# A minibinder against a Burkholderiaceae FCP1 homology domain

Target, an FCP1 homology domain-containing protein or one domain of it: MNVLFLDIDGVLHRGNSYVAGSRIASSAPGRIELFEYAHILDDLLSLYPSLNIVLSSDWAYRFGVDYTRSQLPSPSLRARVIGATYQGCEFDERLWPLLSRGAQVLDFVRRQAPVSWIAIDDRKDGFESCMEKLVLCQSECGLGDSAVVELLRSRLRQEFS

Starting binder, 80 residues: GKELKVQFSSAFENDKSLKEVFKDKEEYERFVELALMAVFGDEDFDEEDRKELIELFEEVNKRYLKKYGKKVINYELKER

Modelled complex:
């Protein structure tokens, strides 16, 4: 299987997200919409119909995979989600948030042995030995940064063609 | 306000090596409880909880260093 490890905050929208009562809000409600860049990712992935998504995000840990998948605005993105890095990890799952982002991803890679993979994230901690596998976003820009979009396009072609 | 950032170091090898350096299960469960409160910004996480967690980090790191030659927990207290 081929896998894209997908973060949400600072990738699919600018900045972090927060629980506000019974809902999740962006860092600037009314100005920043959750998932504002999901359509950009969906368009890029349209050339790769068999590419799977594994959620590499605190969203999946906190709210579960099913809920997090349901919040993605694109049906094709939702259909690609096969799980999250916290699931079945060898560590005490409660301690998963203390792992670096790279350690979370590499634990999944070690267990599931994907044929090819890349990650897109605004965190680089833990990726020091495999930075070429990471498409690094700036948290305040995410996929709104055209340079990041072009890098992702190139890495998708390189790894999944 | 103050924010406590916590992460396992690159020296963290496995779950069993971590559990071996706790005095007992009660200490381990307290560590987990406090760490999650810190990571997720639990509203009940106060200054005394933070002090307890930092002391526990230091003790766990001391034991892990003695047994494995490396620290296991990195943490940083940040102003906001």
């Amino acid at each position: 299987m081929n896998v894209l490890f997908l973060d949400i905050d600072g990738v699919l929208h600018r900045g972090n997200s927060y629980v506000a009562g019974s809902r999740i809000a962006s860092s600037a409600p009314g100005r920043i919409e959750l998932f504002e860049y999901a359509h950009i990712l969906d368009d890029l992935l349209s050339l790769y119909p068999s590419l799977n998504i594994v959620l590499s995000s605190d969203w999946a840990y906190r709210f579960g995979v099913d809920y997090t998948r349901s919040q993605l605005p694109s049906p094709s993105l939702r259909a690609r989600v096969i799980g999250a890095t916290y699931q079945g990890c060898e560590f005490d799952e409660r301690l998963w948030p203390l792992l670096s982002r790279g350690a979370q991803v590499l634990d999944f890679v070690r267990r599931q042995a994907p044929v090819s993979w890349i990650a897109i994230d605004d965190r680089k901690d833990g990726f020091e030995s495999c930075m070429e596998k990471l498409v690094l976003c700036q948290s305040e820009c995410g996929l709104g940064d055209s340079a990041v979009v072009e890098l992702l396009r190139s890495r998708l072609r390189q790894e999944f063609s | 306000g103050k924010e406590l950032k916590v992460q396992f170091s690159s020296a963290f090898e496995n779950d069993k090596s971590l559990k071996e350096v706790f005095k007992d299960k009660e200490e381990y469960e307290r560590f987990v409880e406090l760490a999650l409160m810190a990571v997720f910004g639990d509203e009940d996480f106060d200054e005394e909880d933070r002090k307890e967690l930092i002391e526990l980090f230091e003790e766990v790191n001391k034991r892990y260093l003695k047994k494995y030659g490396k620290k296991v927990i990195n943490y940083e207290l940040k102003e906001r």

The site centred on target Phe91, Leu95, Pro97, Leu98 and Leu99, a hydrophobic patch bordered by polar residues. The binder covered it with its first strand and helices 1 and 2. All structures and binding outcomes here came from computation, not measurement. Changes always refer to binder residues, and the baseline is the best design up to that point.

## The aromatic contacts

In Asp15Ala/Ser17Lys/Phe40Trp/Asp44Asn, Asp15 had touched target Phe91 and hydrogen-bonded to the target's Asp92 backbone, while Phe40 had rested against target Tyr61, Arg62 and Pro97. The others had no lasting contact. The variant was predicted to be the weaker binder. Trp40 kept the same neighbours and Ala15 lost the hydrogen bond, but neither could be blamed individually.

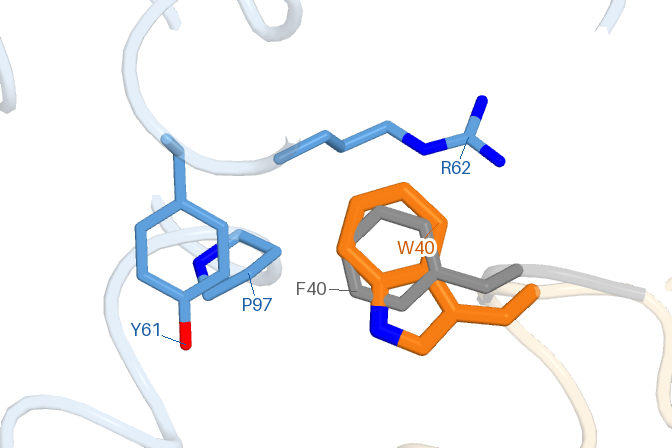
Phe40Trp beside target Tyr61, Arg62 and Pro97, with the old side chain gray, the new one orange and target residues blue. Here and below, any dashes link polar atoms that lie close in one sampled model; only those that persist from model to model count as bonds in the text.

Phe12Ser/Asp15Ala/Glu20Lys/Phe40Trp included Phe12, which lay against target Phe91 and Leu99, and Glu20, which made no regular contact. The computed verdict was reduced binding. Ala15 reached target Glu90 and Trp40 reached target Asp58, but Ser12 only grazed target Arg110. Lost hydrophobic cover may have contributed.

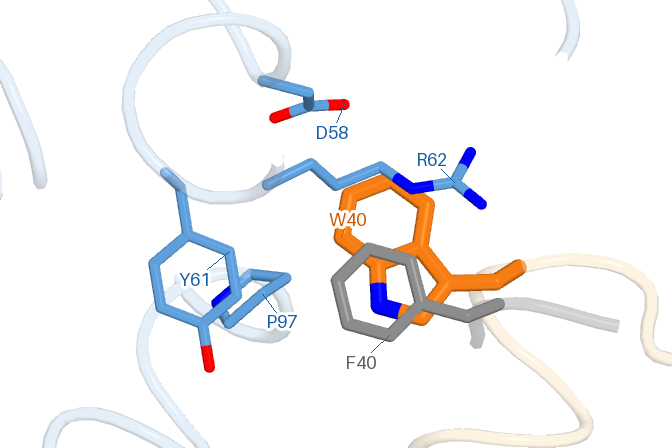
Phe40Trp with target Asp58, Tyr61, Arg62 and Pro97.

Phe12Tyr added just a hydroxyl to that ring. The binder's predicted hold was weaker. Tyr12 still met target Phe91 and Leu99, so the contacts offered no explanation.

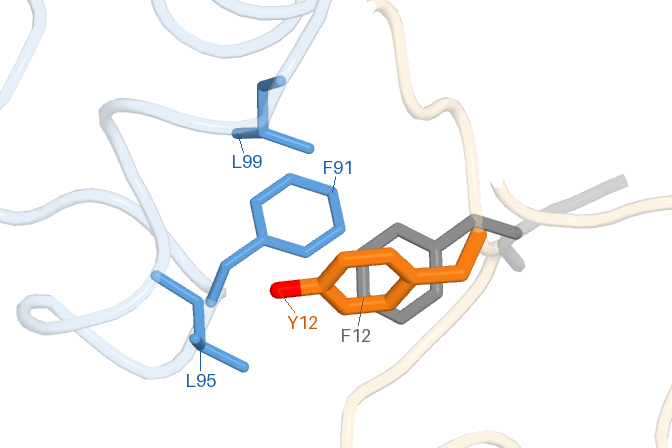
Phe12Tyr with target Phe91, Leu95 and Leu99.

## Around target Leu98 and Arg94

Phe8Trp/Glu29Lys/Leu36Val/Phe40Ala altered Phe40 and more of the central face. Phe8 had nestled among target Leu95, Leu98 and Leu99, with a backbone hydrogen bond to Leu98. Glu29 had formed a salt bridge with target Arg94, which Leu36 also touched. In short, the prediction was much worse. No reliable pose emerged, so crowding and charge reversal were only suspects.

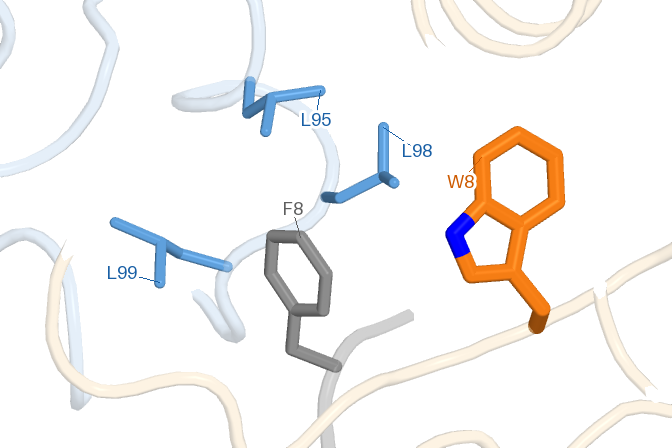
Phe8Trp laid onto the earlier design's pose, with target Leu95, Leu98 and Leu99.

Phe8Trp/Glu29Gln/Ala35Leu/Phe40Ile revisited most of those positions and enlarged Ala35, a neighbour of target Leu98. It was modelled as by far the weaker binder. Its placement was again uncertain; larger side chains at both 8 and 35 may have left that leucine too little room.

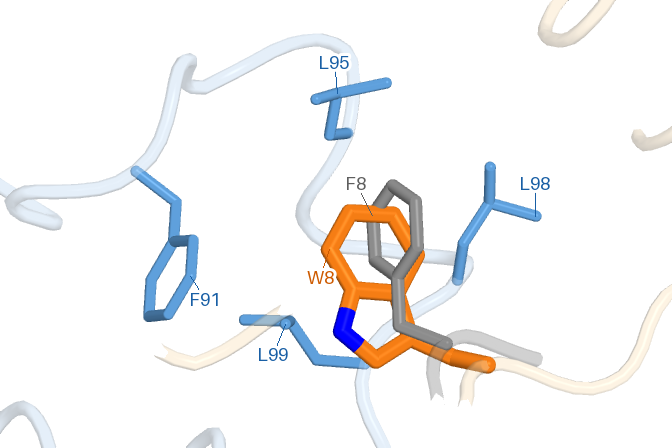
Phe8Trp with target Phe91, Leu95, Leu98 and Leu99.

Gln7Arg/Phe12Ile/Phe31Met/Phe40Ile replaced three phenylalanines, including Phe31 on target Leu95, along with Gln7, which touched target Ser100 and hydrogen-bonded to target Asp125. The predicted verdict was sharply reduced binding. Arg7 formed a salt bridge with that aspartate but approached the like-charged target Arg123. Ile12, Met31 and Ile40 all lost their grip, probably costing more than the bridge returned.

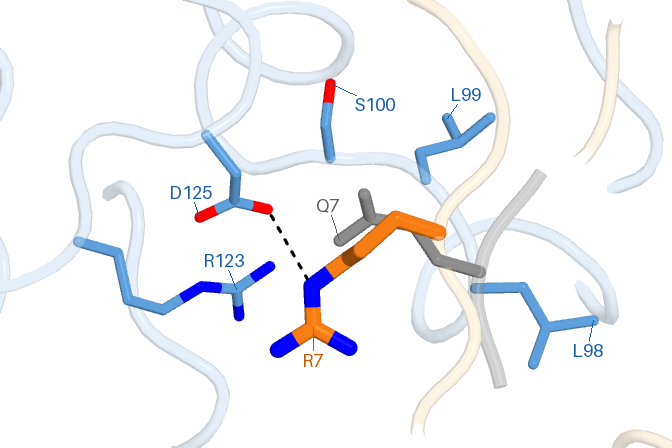
Gln7Arg with target Leu98, Leu99, Ser100, Arg123 and Asp125.

Glu29Arg alone reversed the charge facing target Arg94. The modelled hold was weaker. Arg29 found no partner, and binder Leu36 shifted from that arginine to target Pro97. Binder Lys19 gained a salt bridge with target Asp92, but apparently this did not replace the lost one.

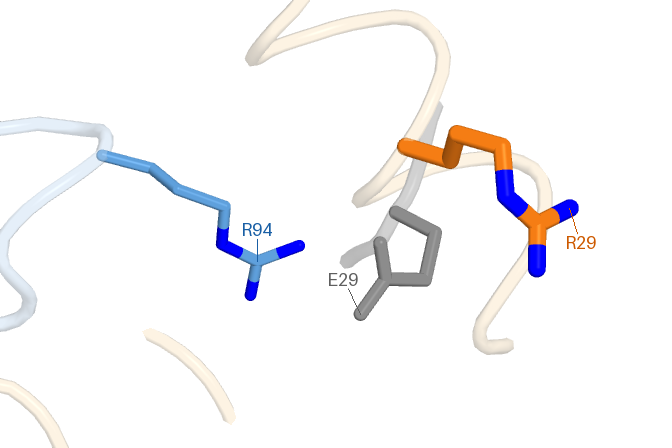
Glu29Arg with target Arg94.

## The rim and beyond

Asp15Glu/Phe40Leu lengthened the acid beside target Phe91 and Asp92 and removed the ring over target Tyr61, Arg62 and Pro97. In a word, the prediction was worse. Glu15 kept the backbone hydrogen bond but sat near the target aspartate's negative charge. Leu40 gained a backbone-mediated hydrogen bond with that arginine and lost the proline. Either repulsion or reduced cover could have been responsible.

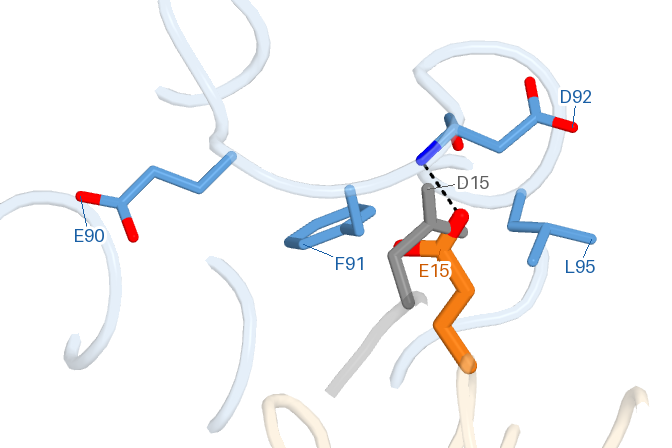
Asp15Glu with target Glu90, Phe91, Asp92 and Leu95.

Phe57Ile changed a helix 3 residue with no regular target contact. It was predicted to be the stronger binder and became the baseline. Ile57 also stayed off the target, while binder Phe31 gained target Leu98 and binder Phe12 lost target Leu99. The effect was presumably indirect, perhaps through repacking within the binder.

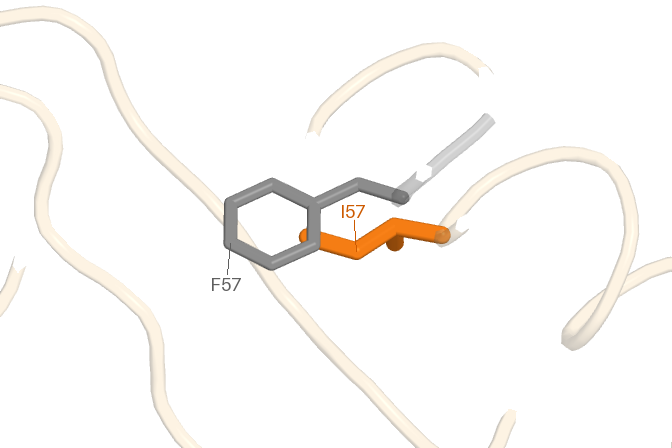
Phe57Ile, with no target residue close enough to draw.

Val6Glu/Gln7Ile/Glu29Lys/Val32Ile changed the partners of target Asp125 and Arg94, plus Val6 on target Leu98 and Val32 on target Arg94 and Leu95. The computed verdict was greatly reduced binding. The complex could not be placed with confidence. An acid against leucine and a lysine facing arginine were both plausible liabilities.

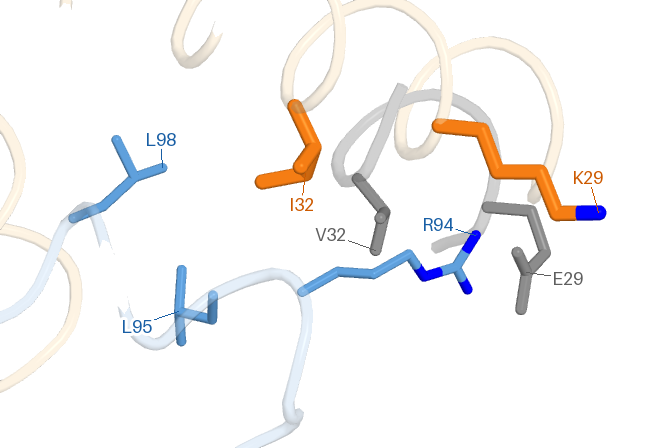
Val32Ile and Glu29Lys with target Arg94, Leu95 and Leu98.

Gln7Phe/Phe8Leu/Lys19Ile/Leu36Asn altered the strand, where Phe8 now also reached target Phe91, together with Lys19, which brushed target Asp92, and Leu36 on target Arg94. The predicted hold was essentially unchanged, and the baseline stayed. Phe7 lost the hydrogen bond to target Asp125, and Leu8 retained only target Leu98, backbone bond included. Asn36 hydrogen-bonded to target Tyr61 and the target's Arg94 backbone, possibly compensating.

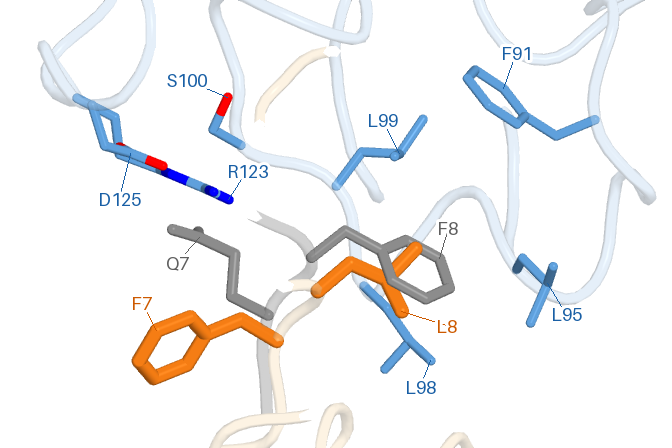
Phe8Leu and Gln7Phe with target Phe91, Leu95, Leu98, Leu99, Ser100, Arg123 and Asp125.

In Asn14Ser/Phe22Met, Asn14 had only skimmed target Phe91, and Phe22, in a loop, had no lasting contact. The prediction, in a word, was better, and both changes were carried forward. Neither new side chain gained a partner. Binder Phe12 picked up target Leu95 and Leu99, while binder Tyr28, Phe31 and Val32 left that Leu95. This suggested a subtle reseating without clearly explaining the gain.

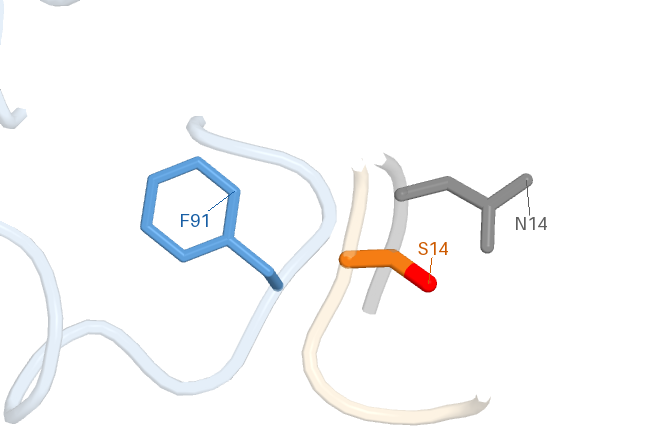
Asn14Ser with target Phe91.

Leu18Tyr/Glu29Lys/Ala35Lys/Phe40Val changed Leu18, lightly touching target Leu95, and the helix 2 partners of target Arg94, Leu98 and Tyr61. It was computed to be much the weaker binder, with no dependable pose. Lysines facing an arginine and a leucine were likely a poor match, though none of the changes was isolated.

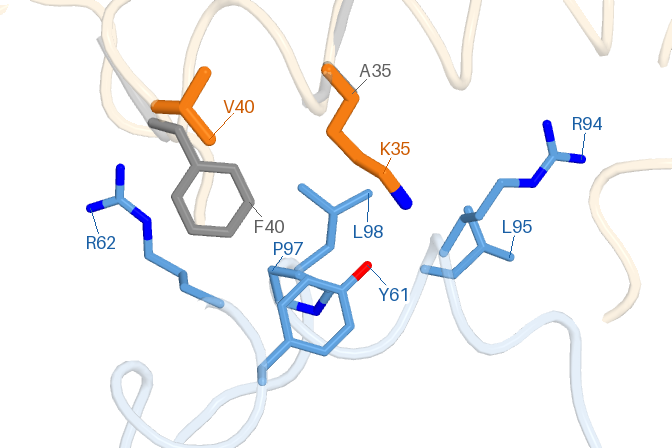
Phe40Val and Ala35Lys laid onto the earlier design's pose, with target Tyr61, Arg62, Arg94, Leu95, Pro97 and Leu98.

## Helix 1 and target Phe91

Phe12Pro/Phe40Trp replaced Phe12, now spanning target Phe91, Leu95 and Leu99, and enlarged the ring over target Tyr61, Arg62 and Pro97. The modelled verdict was reduced binding. Pro12 kept only the phenylalanine, and Trp40 gained nothing. Helix 2 returned to target Leu95, apparently without making up the difference.

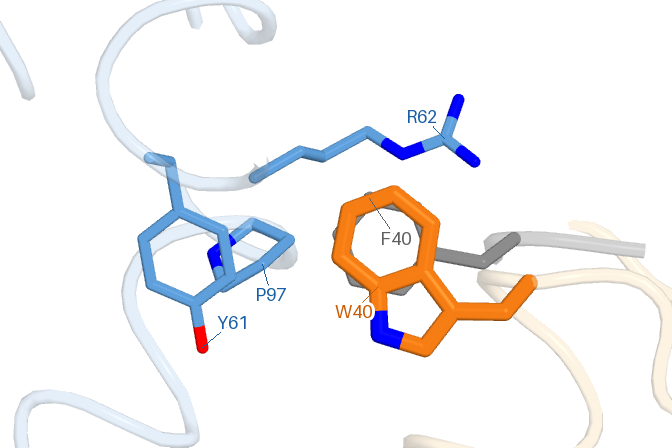
Phe40Trp with target Tyr61, Arg62 and Pro97.

Phe12Leu/Leu36Gln/Val39Leu/Arg50Glu changed Phe12 along with Leu36 on target Arg94 and Pro97, Val39 at the fringe of target Pro97 and Leu98, and the non-contacting Arg50. The predicted hold was weaker. Leu39 settled against the proline, but Leu12 kept only target Phe91, and binder Phe31 and Ala35 lost target Leu98. Thinner cover of that leucine may have mattered.

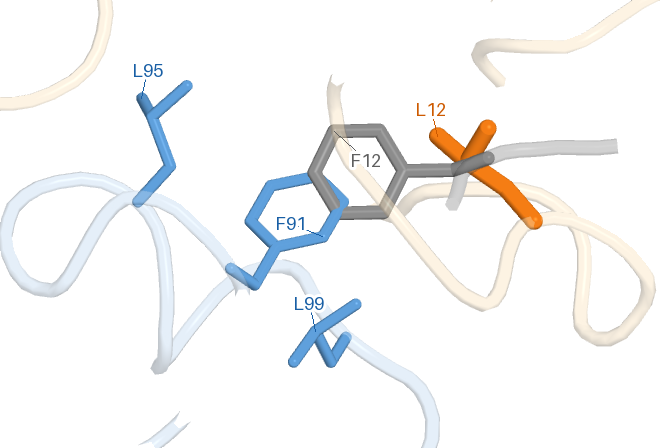
Phe12Leu with target Phe91, Leu95 and Leu99.

Gln7Phe/Phe12Trp/Asp15Asn/Val32Ala replaced Phe12, both residues that hydrogen-bonded to target Asp125 and Asp92, and Val32 on target Arg94. Summed up, the prediction was worse. Trp12 left the leucines for target Ala103, Leu106 and Asp107, and Ala32 kept the arginine. Both hydrogen bonds vanished, perhaps without adequate replacement.

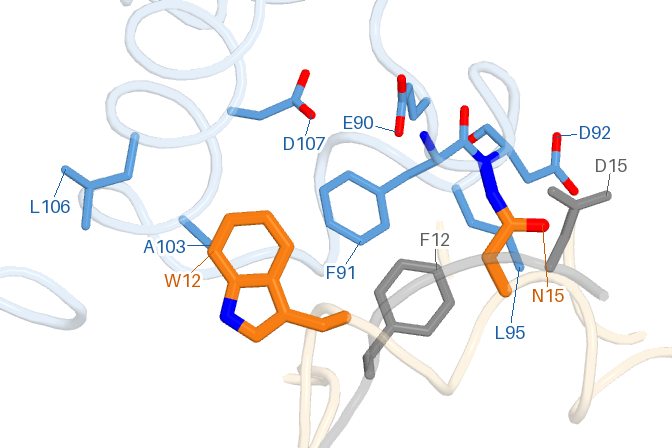
Phe12Trp and Asp15Asn with target Glu90, Phe91, Asp92, Leu95, Ala103, Leu106 and Asp107.

Ala11Gly removed a methyl from the loop before helix 1, where it had no stable target contact. It was predicted to be the far weaker binder. Gly11 remained unengaged, while binder Gln7 lost target Leu99 and Ser100, and binder Phe12 lost target Leu95. Glycine's flexibility may have unsettled these particular neighbours.

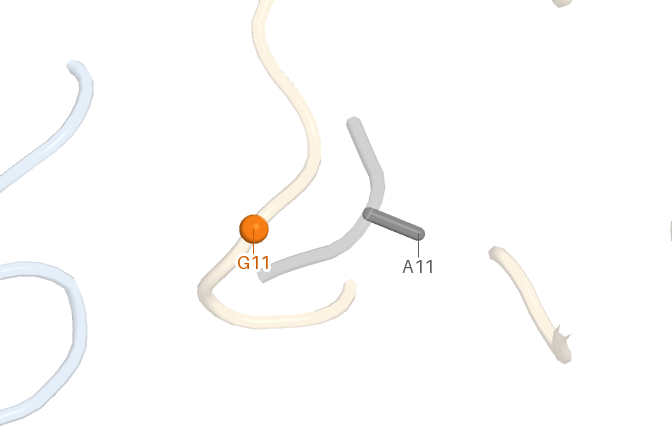
Ala11Gly, with the old binder laid onto the new pose and no target residue close enough to draw.

Lys2Glu/Ala11Gly/Phe12Pro/Asp15Ala changed the non-contacting Lys2 and Ala11, plus Phe12 on the hydrophobic patch and Asp15 beside target Phe91 and Asp92. The computed verdict was improved binding, and all four were kept. Glu2 stayed off the target, and Gly11 brushed target Leu99 and Ala103. Pro12 met target Phe91 and Asp107, Ala15 met target Phe91 and Leu95, and binder Lys16 formed a salt bridge with target Glu90. Three of these changes had appeared in losing variants, so context evidently mattered. Glycine, proline and alanine together may have let helix 1 reseat.

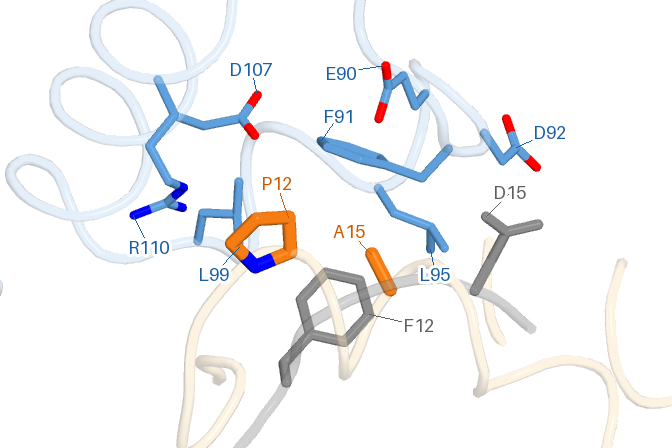
Asp15Ala and Phe12Pro with target Glu90, Phe91, Asp92, Leu95, Leu99, Asp107 and Arg110.

## The whole interface

The best design carried Lys2Glu/Ala11Gly/Phe12Pro/Asn14Ser/Asp15Ala/Phe22Met/Phe57Ile. It was predicted to bind far better than the start, with a confidently modelled interface.

Final binder: GEELKVQFSSGPESAKSLKEVMKDKEEYERFVELALMAVFGDEDFDEEDRKELIELIEEVNKRYLKKYGKKVINYELKER

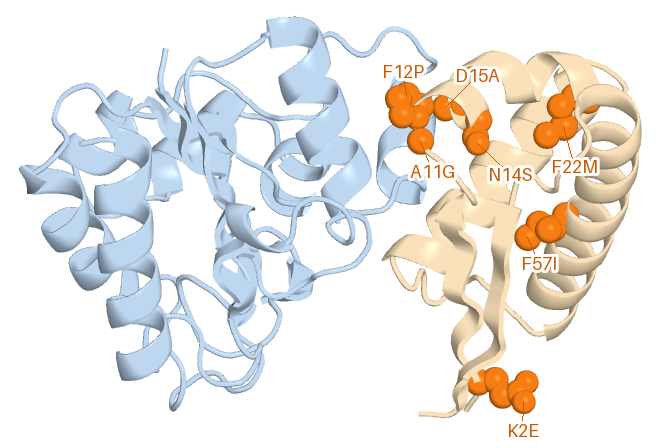
The final complex, target pale blue and binder pale orange, with side chains that differ from the start as orange spheres.

The predictions favor hydrophobic cover of the target's leucines by binder Val6, Phe8, Leu18, Tyr28, Phe31 and a small Ala35, with a backbone hydrogen bond from position 8 to target Leu98. They favor phenylalanine at 40, over target Tyr61, Arg62 and Pro97: every replacement lost, although none was tested alone.

At the rim, they favor an acid at 29 for target Arg94, and the best design also paired Lys16 with target Glu90, Gln7 with target Asp125, and Tyr28 with target Asp92. Near target Phe91, they favor the compact Gly11, Pro12 and Ala15 as a set. They argue against positive charge at 29, against Gly11 or Tyr12 alone and, less certainly, against extra bulk at 8 and 35.